Side-chain swaps in a minibinder for a PTS sugar transporter subunit IIB

The target was subunit IIB of a PTS sugar transporter from Amnibacterium. Its site consisted of a helix and the loops beside it, and the binder was an 89-residue miniprotein.

The target sequence: MQILTVCGAGVGTSEILRVTAQRALQRLGIEAVVTATDAEHVAALADDAQVILATSEKIASIGRTYAQVIVVDNILDQAEVEAKLADALD

The starting binder: SILLRRGGRSMSELLGIIYEIILDRFSIILDDYRKNGGTIEEFEQKVIDLFENVKNEIVFADDVDKEEFLREYEIMFIEFLKNILRLVQ

Backbone model:
């Protein structure tokens, strides 16, 4: 399973959400590869992803996709991301 | 000290390595704030100091673009600060 994260000004800030997501997946016992990306590259990468975690301001950059788009309100909120991933993947 | 080597990693992966350290130390600051309180300004200052302290602990290997790393680190720090108040309020 491939998961993309996109938030903030670039790929560096998308790492914040990637780490939150990776720790959430570990706690859920779900195996996935989580890749941080940015607005410029997310549309091209989405074709190979099953899930995209994004903040609301990045949704337009994703475009149309078969991937499940999960909107994250606070990229630091471990409980939020864990709950949203559990709902989407369990 | 934190030895940071590129070793075929992307800038994103290097930032991720350092960010894991940030998170581990941040959890201590957050737990203390939730248990013992204090002012929001004191909490924010501890986070500012955390990012500065970790930055000063990094030893950059020759294969790391230090200037690019530090630019991205500052952007990460600003984004982190924007989100910490929503976490505790």
């Amino acid at each position: 399973m491939q998961i993309l994260t996109v938030c903030g000004a670039g790929v560096g800030t998308s790492e914040i959400l990637r780490v939150t997501a990776q720790r959430a997946l570990q706690r859920l016992g779900i195996e996935a590869v989580v890749t941080a990306t940015d607005a410029e590259h997310v549309a091209a990468l989405a074709d190979d992803a099953q899930v995209i975690l994004a903040t609301s301001e990045k949704i337009a950059s994703i475009g149309r996709t078969y991937a499940q788009v999960i909107v994250v309100d606070n990229i630091l909120d471990q409980a939020e991301v864990e709950a949203k991933l559990a709902d989407a993947l369990d | 000290s934190i030895l940071l080597r590129r070793g075929g990693r992307s800038m994103s992966e290097l930032l991720g390595i350092i960010y894991e350290i940030i998170l581990d130390r941040f959890s201590i600051i957050l737990d203390d704030y939730r248990k013992n309180g204090g002012t929001i300004e004191e909490f924010e200052q501890k986070v500012i100091d955390l990012f500065e302290n970790v930055k000063n602990e990094i030893v950059f290997a020759d294969d790391v673009d230090k200037e690019e790393f530090l630019r991205e680190y500052e952007i990460m720090f600003i984004e982190f600060l924007k989100n910490i108040l929503r976490l505790v309020q």

All the structures and shifts in binding described here came from computation, and none from experiment.

The target helix offered hydrophobic I16 and V19 between charged E15 and R23. On the binder's first helix, S12 hydrogen-bonded to E15, Y19 covered I16 and V19, L23 lay against V19 and R23, and E20 and D24 formed salt bridges with R23. On its third helix, M76 and E79 met target I16, while F80, N83 and L87 gathered around L76 in a target loop.

Each round applied one or two swaps to the parent, meaning the best design so far. Swaps always refer to binder residues.

Round one tried S12N+L87N, which the calculation strongly disfavored. Serine had bonded to target E15, and leucine had rested on target L76 and D77. The variant could not be placed reliably on the target, so there were no new contacts to inspect, and neither swap could be blamed alone.

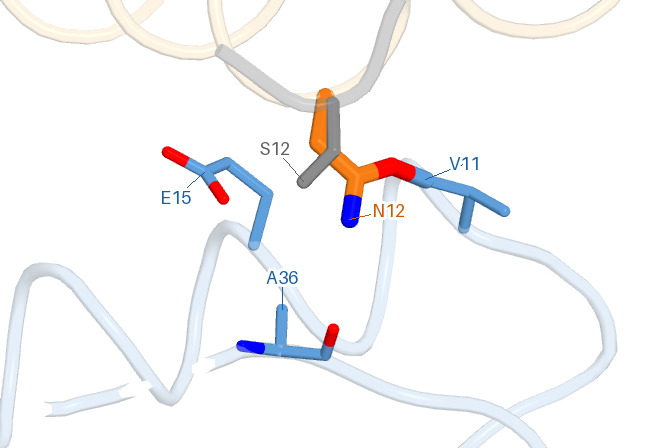
S12N is shown near target V11, E15 and A36, with the old side chain gray, the new one orange and target residues blue. Each close-up shows one of several predicted models, with close polar atoms joined by dashes; the text counts only contacts that most of the models share.

L15S+E72Y followed, and came out behind in the prediction. Both original residues had only grazed target G12. Tyrosine settled more fully against that glycine, but serine merely brushed target E15, and binder S12 lost its packing there. Giving up a helix-friendly leucine may have cost more than the ring supplied.

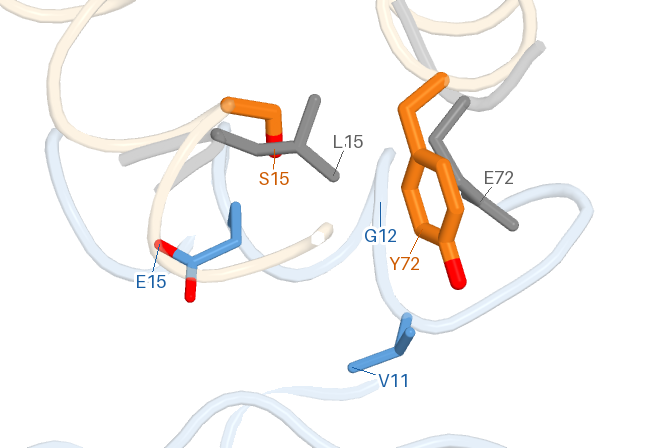
E72Y and L15S are shown with target V11, G12 and E15.

In round three, F80R fell far behind the parent in the prediction. Phenylalanine had leaned on target L76, and with arginine no dependable binding arrangement emerged. A likely reason was that a charged group, which needs water or a polar partner, had entered a hydrophobic patch.

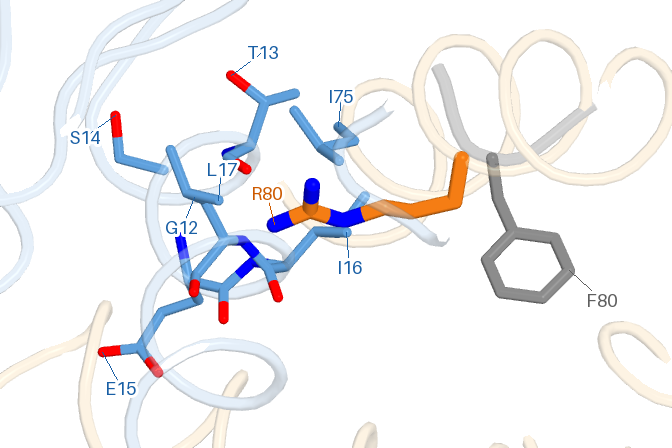
F80R is laid onto the parent's pose, beside target G12 through L17 and I75.

The calculation disfavored the next pair, G16N+E72A. Asparagine added a faint touch on target V19 to glycine's marginal contacts with E15 and R18, while alanine, like glutamate, only skimmed G12. Elsewhere, binder D24 lost its salt bridge, L23 left target V19, and E79 left target I16, suggesting a shift in how the helices sat.

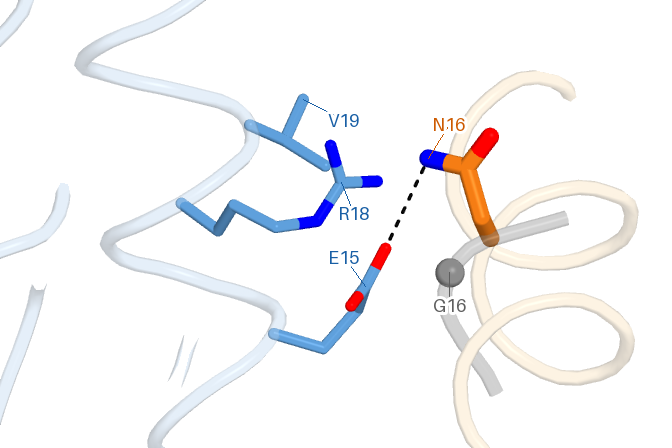
G16N appears with target E15, R18 and V19.

Round five, I84E, came out behind in the prediction. Both side chains hardly reached target L76, but binder S12 and E79 lost their packing against target E15 and I16, respectively. A carboxylate may have been unwelcome at the edge of the hydrophobic patch.

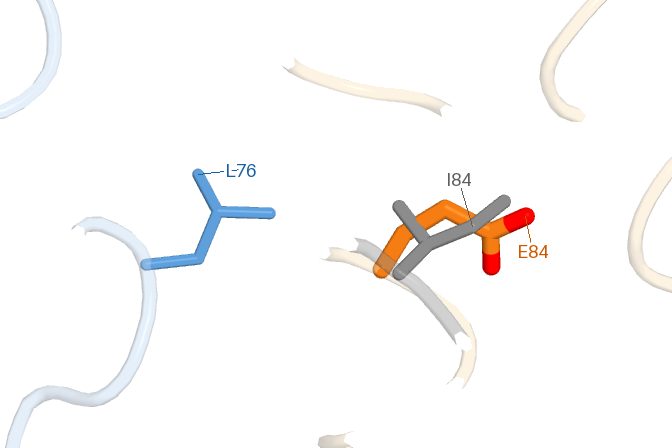
I84E is drawn beside target L76.

M76R, in round six, was heavily disfavored by the calculation. Methionine had lain against target I16, and the arginine variant yielded no trustworthy complex. Both side chains are long and flexible, so the probable trouble was charge against a nonpolar surface.

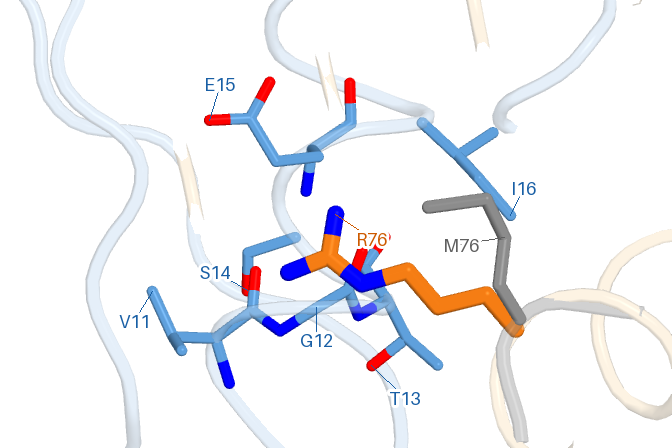
M76R is overlaid on the parent's pose, with target V11 through I16.

Round seven combined Y19M+L87K and finished about level with the parent in the prediction. Methionine kept tyrosine's contacts with target I16 and V19, suggesting that the ring was dispensable. Lysine gave up leucine's hold on target L76 and D77 and only brushed N74, while binder F80 gained contact with I16. Gains and losses may have cancelled, and the parent stayed.

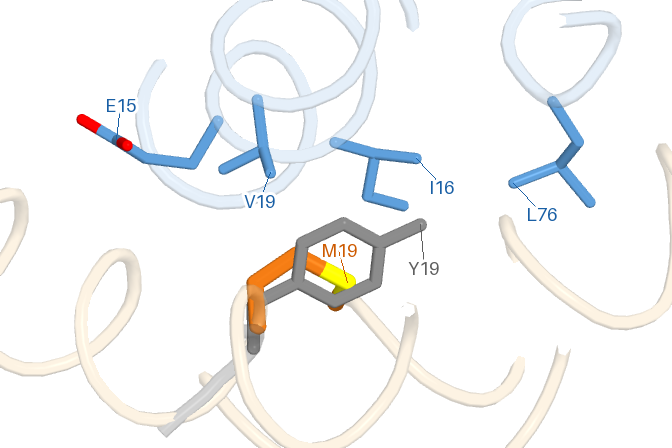
Y19M is shown with target E15, I16, V19 and L76.

L87A came next, and the calculation disfavored it. Alanine fell short of target L76 and D77, managing only a light touch on N74. Binder N83 gained packing on N74, but the first helix lost contacts, including D24's salt bridge. In this parent, leucine apparently helped seat the binder in a way that a methyl group could not.

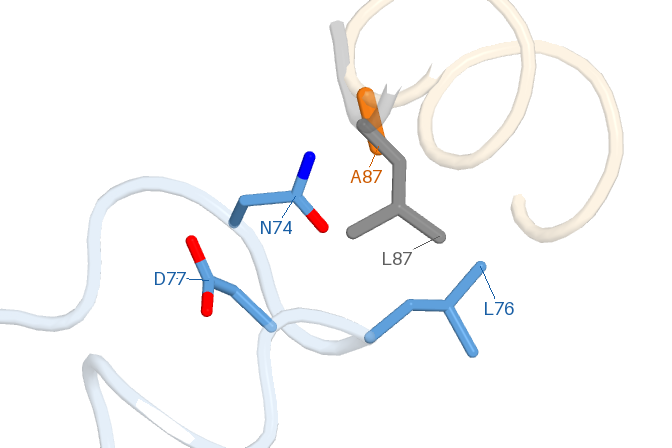
L87A appears beside target N74, L76 and D77.

In round nine, G16W+Y19L came out behind in the prediction. Tryptophan lay against target R18, which glycine had scarcely reached, and leucine added E15 to the existing contacts with I16 and V19. However, binder S12, L23 and M76 lost packing against target E15, R23 and I16, respectively. The bulky ring may have propped the surfaces apart.

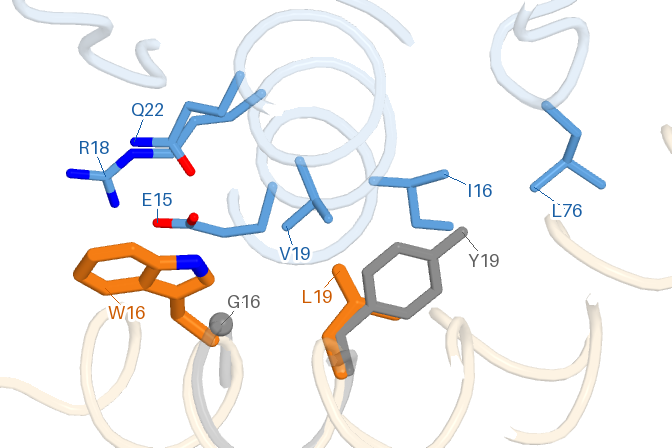
Y19L and G16W are drawn with target E15, I16, R18, V19, Q22 and L76.

Round ten tried I84A, which the calculation strongly favored. Alanine only grazed target L76, as isoleucine had, so its own contacts did not explain the gain. Nearby, binder F80 gained packing on target I16 and N83 on N74, although S12, L23 and E79 each lost some. Since glutamate had done worse here, a small, uncharged residue may have been what let the third helix settle. The I84A variant became the parent.

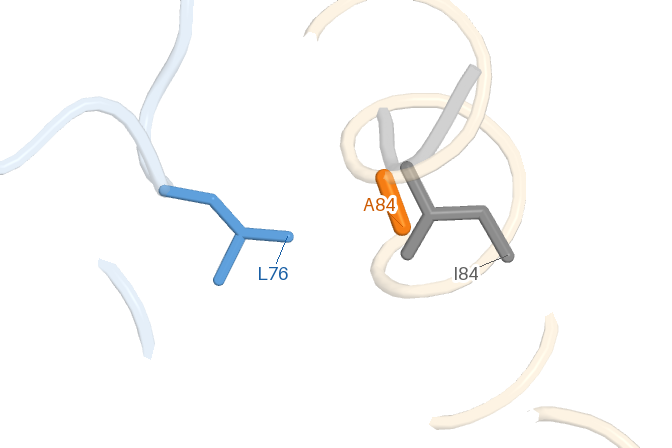
I84A is drawn beside target L76.

On that parent, I75R+L87N made little difference to the prediction. Arginine reached target A9, where isoleucine had only skirted G10 and T13, and asparagine loosened leucine's contact with D77. Binder E72 and N83 gained hydrogen bonds to the target backbone at G12 and I75, but D24 lost its salt bridge. It looked like an even trade, and neither swap was kept.

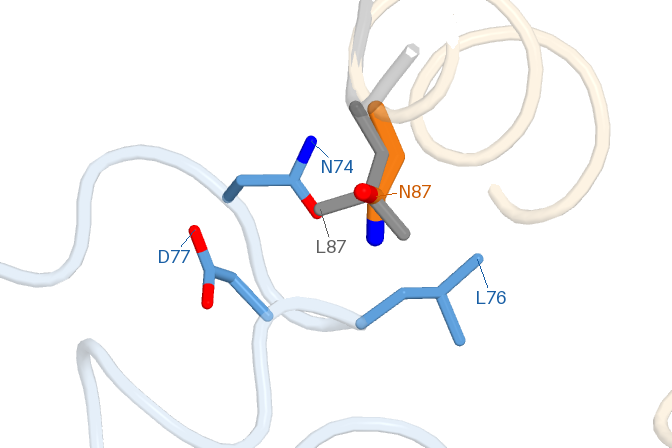
L87N is shown with target N74, L76 and D77.

Round twelve, L87I, was disfavored by the calculation. Leucine had rested on target D77 in this parent, whereas isoleucine met N74 and L76. Those contacts did not account for the loss, though isoleucine branches close to the backbone and generally suits a helix less well.

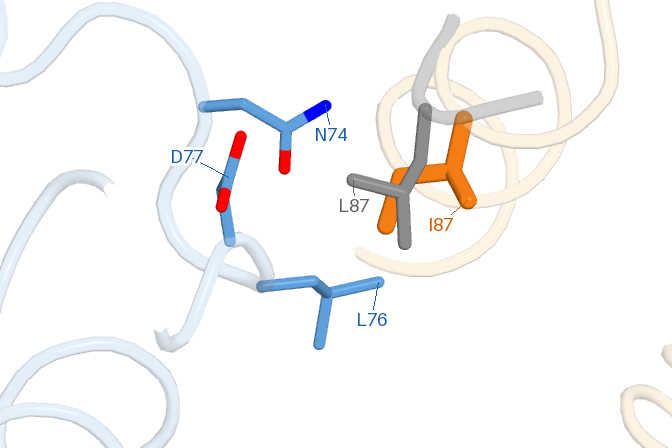
L87I appears with target N74, L76 and D77.

Next, E13Q+Y19A came out ahead in the prediction. Glutamine lightly touched target E15, where glutamate had made no lasting contact, and alanine sat against E15 and I16 instead of tyrosine's I16 and V19. Binder L15 gained contact with target G12, E20 added a hydrogen bond involving the backbone with R23, and L23 traded R23 for I16. Less bulk may have let the helix approach, and less negative charge near E15 may have helped, but the two effects were not separated. Both swaps joined I84A in the parent.

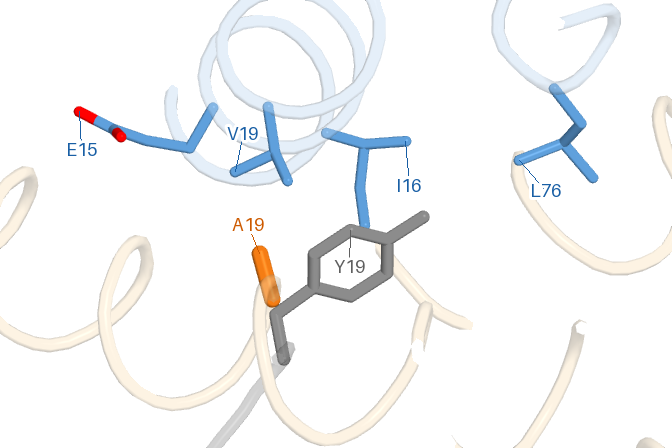
Y19A is shown with target E15, I16, V19 and L76.

Round fourteen, I75L+L87Q, roughly tied with this parent in the calculation. Leucine preserved isoleucine's contact with target A9, and glutamine held on to target L76 while releasing D77. Its methylene groups could perhaps stand in for part of a leucine. The pair was not carried forward.

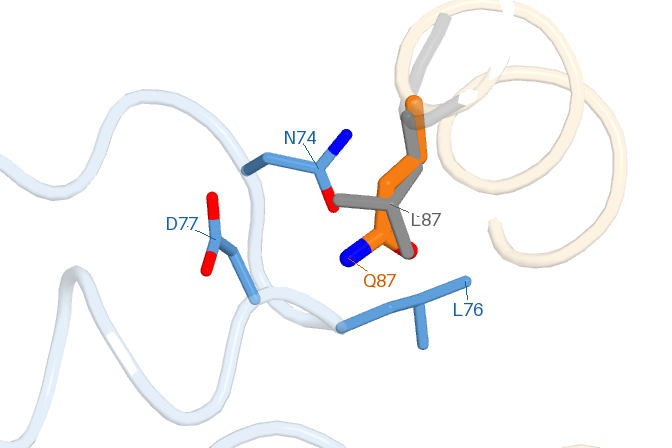
L87Q is drawn with target N74, L76 and D77.

The prediction hardly moved for V59E+E72D in round fifteen. Position 59, on a binder strand, had no regular contact with the target either way. The shorter aspartate lost glutamate's contact with target V11, which suggested that this contact contributed little.

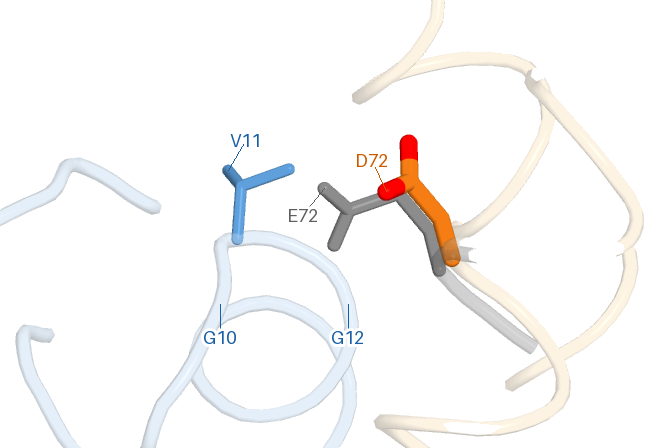
E72D appears near target G10, V11 and G12.

Round sixteen brought G16V+M76L, which came out far behind in the prediction. Valine pressed on target E15, which glycine had only skimmed, and leucine added T13 to methionine's contacts with G12 and I16. Meanwhile, binder S12 lost its hydrogen bond to E15, and L15 moved from target G12 to V11. Crowding at position 16 would fit the asparagine and tryptophan results too, but the branched leucine could also have been responsible.

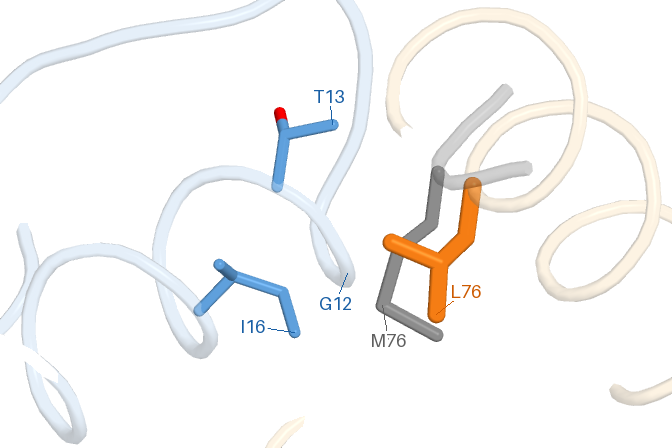
M76L is shown with target G12, T13 and I16.

With R71K, in round seventeen, the calculation showed no real preference. Neither residue made a lasting contact with the target, and the swap preserved the positive charge, so there was presumably little to disturb.

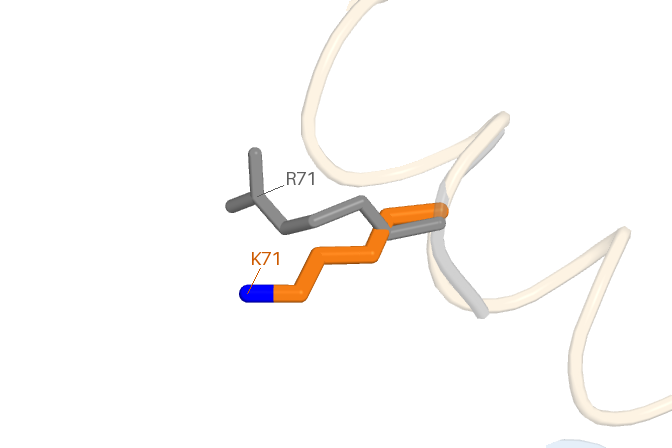
R71K is shown with no target residue close enough to draw.

Then E72F+I75Q ran about even with the parent in the prediction. Phenylalanine met target V11 as glutamate had, and binder S12 gained contact there too. Glutamine gave up isoleucine's contact with target A9 and just brushed T13. This edge of the site seemed to accept quite different chemistries.

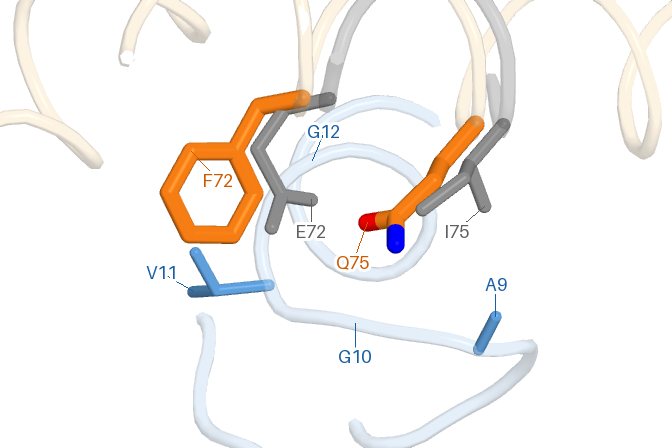
E72F and I75Q are drawn with target A9, G10, V11 and G12.

Round nineteen, E20R+L87K, was disfavored by the calculation. Arginine kept glutamate's contact with target V19, but lost the salt bridge and hydrogen bond with R23 and sat near the positive R18. Lysine exchanged leucine's packing for a salt bridge with target D77. Because L87K had been tolerated in another pair, the charge reversal was the likelier cause, though it was never tested alone.

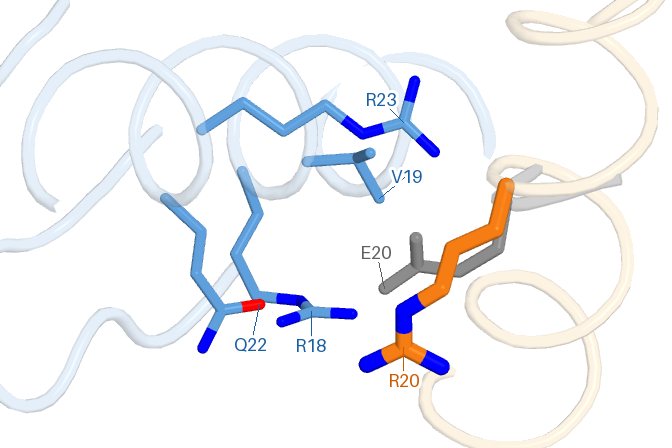
E20R appears with target R18, V19, Q22 and R23.

The best design overall carried E13Q+Y19A+I84A, and it came out far ahead of the start in the prediction, with a confidently modelled interface.

Its sequence: SILLRRGGRSMSQLLGIIAEIILDRFSIILDDYRKNGGTIEEFEQKVIDLFENVKNEIVFADDVDKEEFLREYEIMFIEFLKNALRLVQ

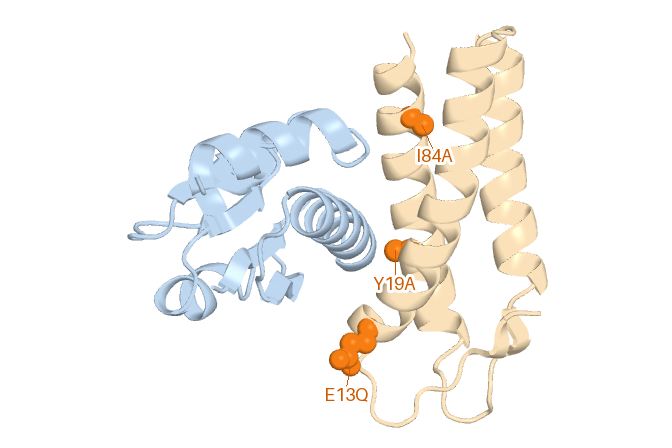
The whole final complex is shown with the target pale blue, the binder pale orange, and the side chains from E13Q+Y19A+I84A as orange spheres.

Taken together, the predictions favored a hydrophobic center over target I16, V19 and L76, supplied by binder L23, F26, M76 and F80. Arginine at binder position 76 or 80 was the clearest thing to avoid. Around that center, the best design kept polar partners: S12 for target E15, acidic E20 and D24 for target R23, and N83 and R86 for hydrogen bonds to the loop at N74 and D73. A positive charge at position 20 looked unhelpful.

The calculation also favored small residues beside those contacts. The firmest case was alanine at binder position 84, where glutamate did harm. Alanine at 19 was favored together with glutamine at 13, and every pair that replaced glycine at 16 fell behind. Leucine at 87 was preferred to alanine or isoleucine, although polar residues passed in some pairs, and positions 59, 71, 72 and 75 tolerated change in the best design. In these predictions, the target was best served by keeping the hydrophobic center and its polar partners while trimming the bulk beside them.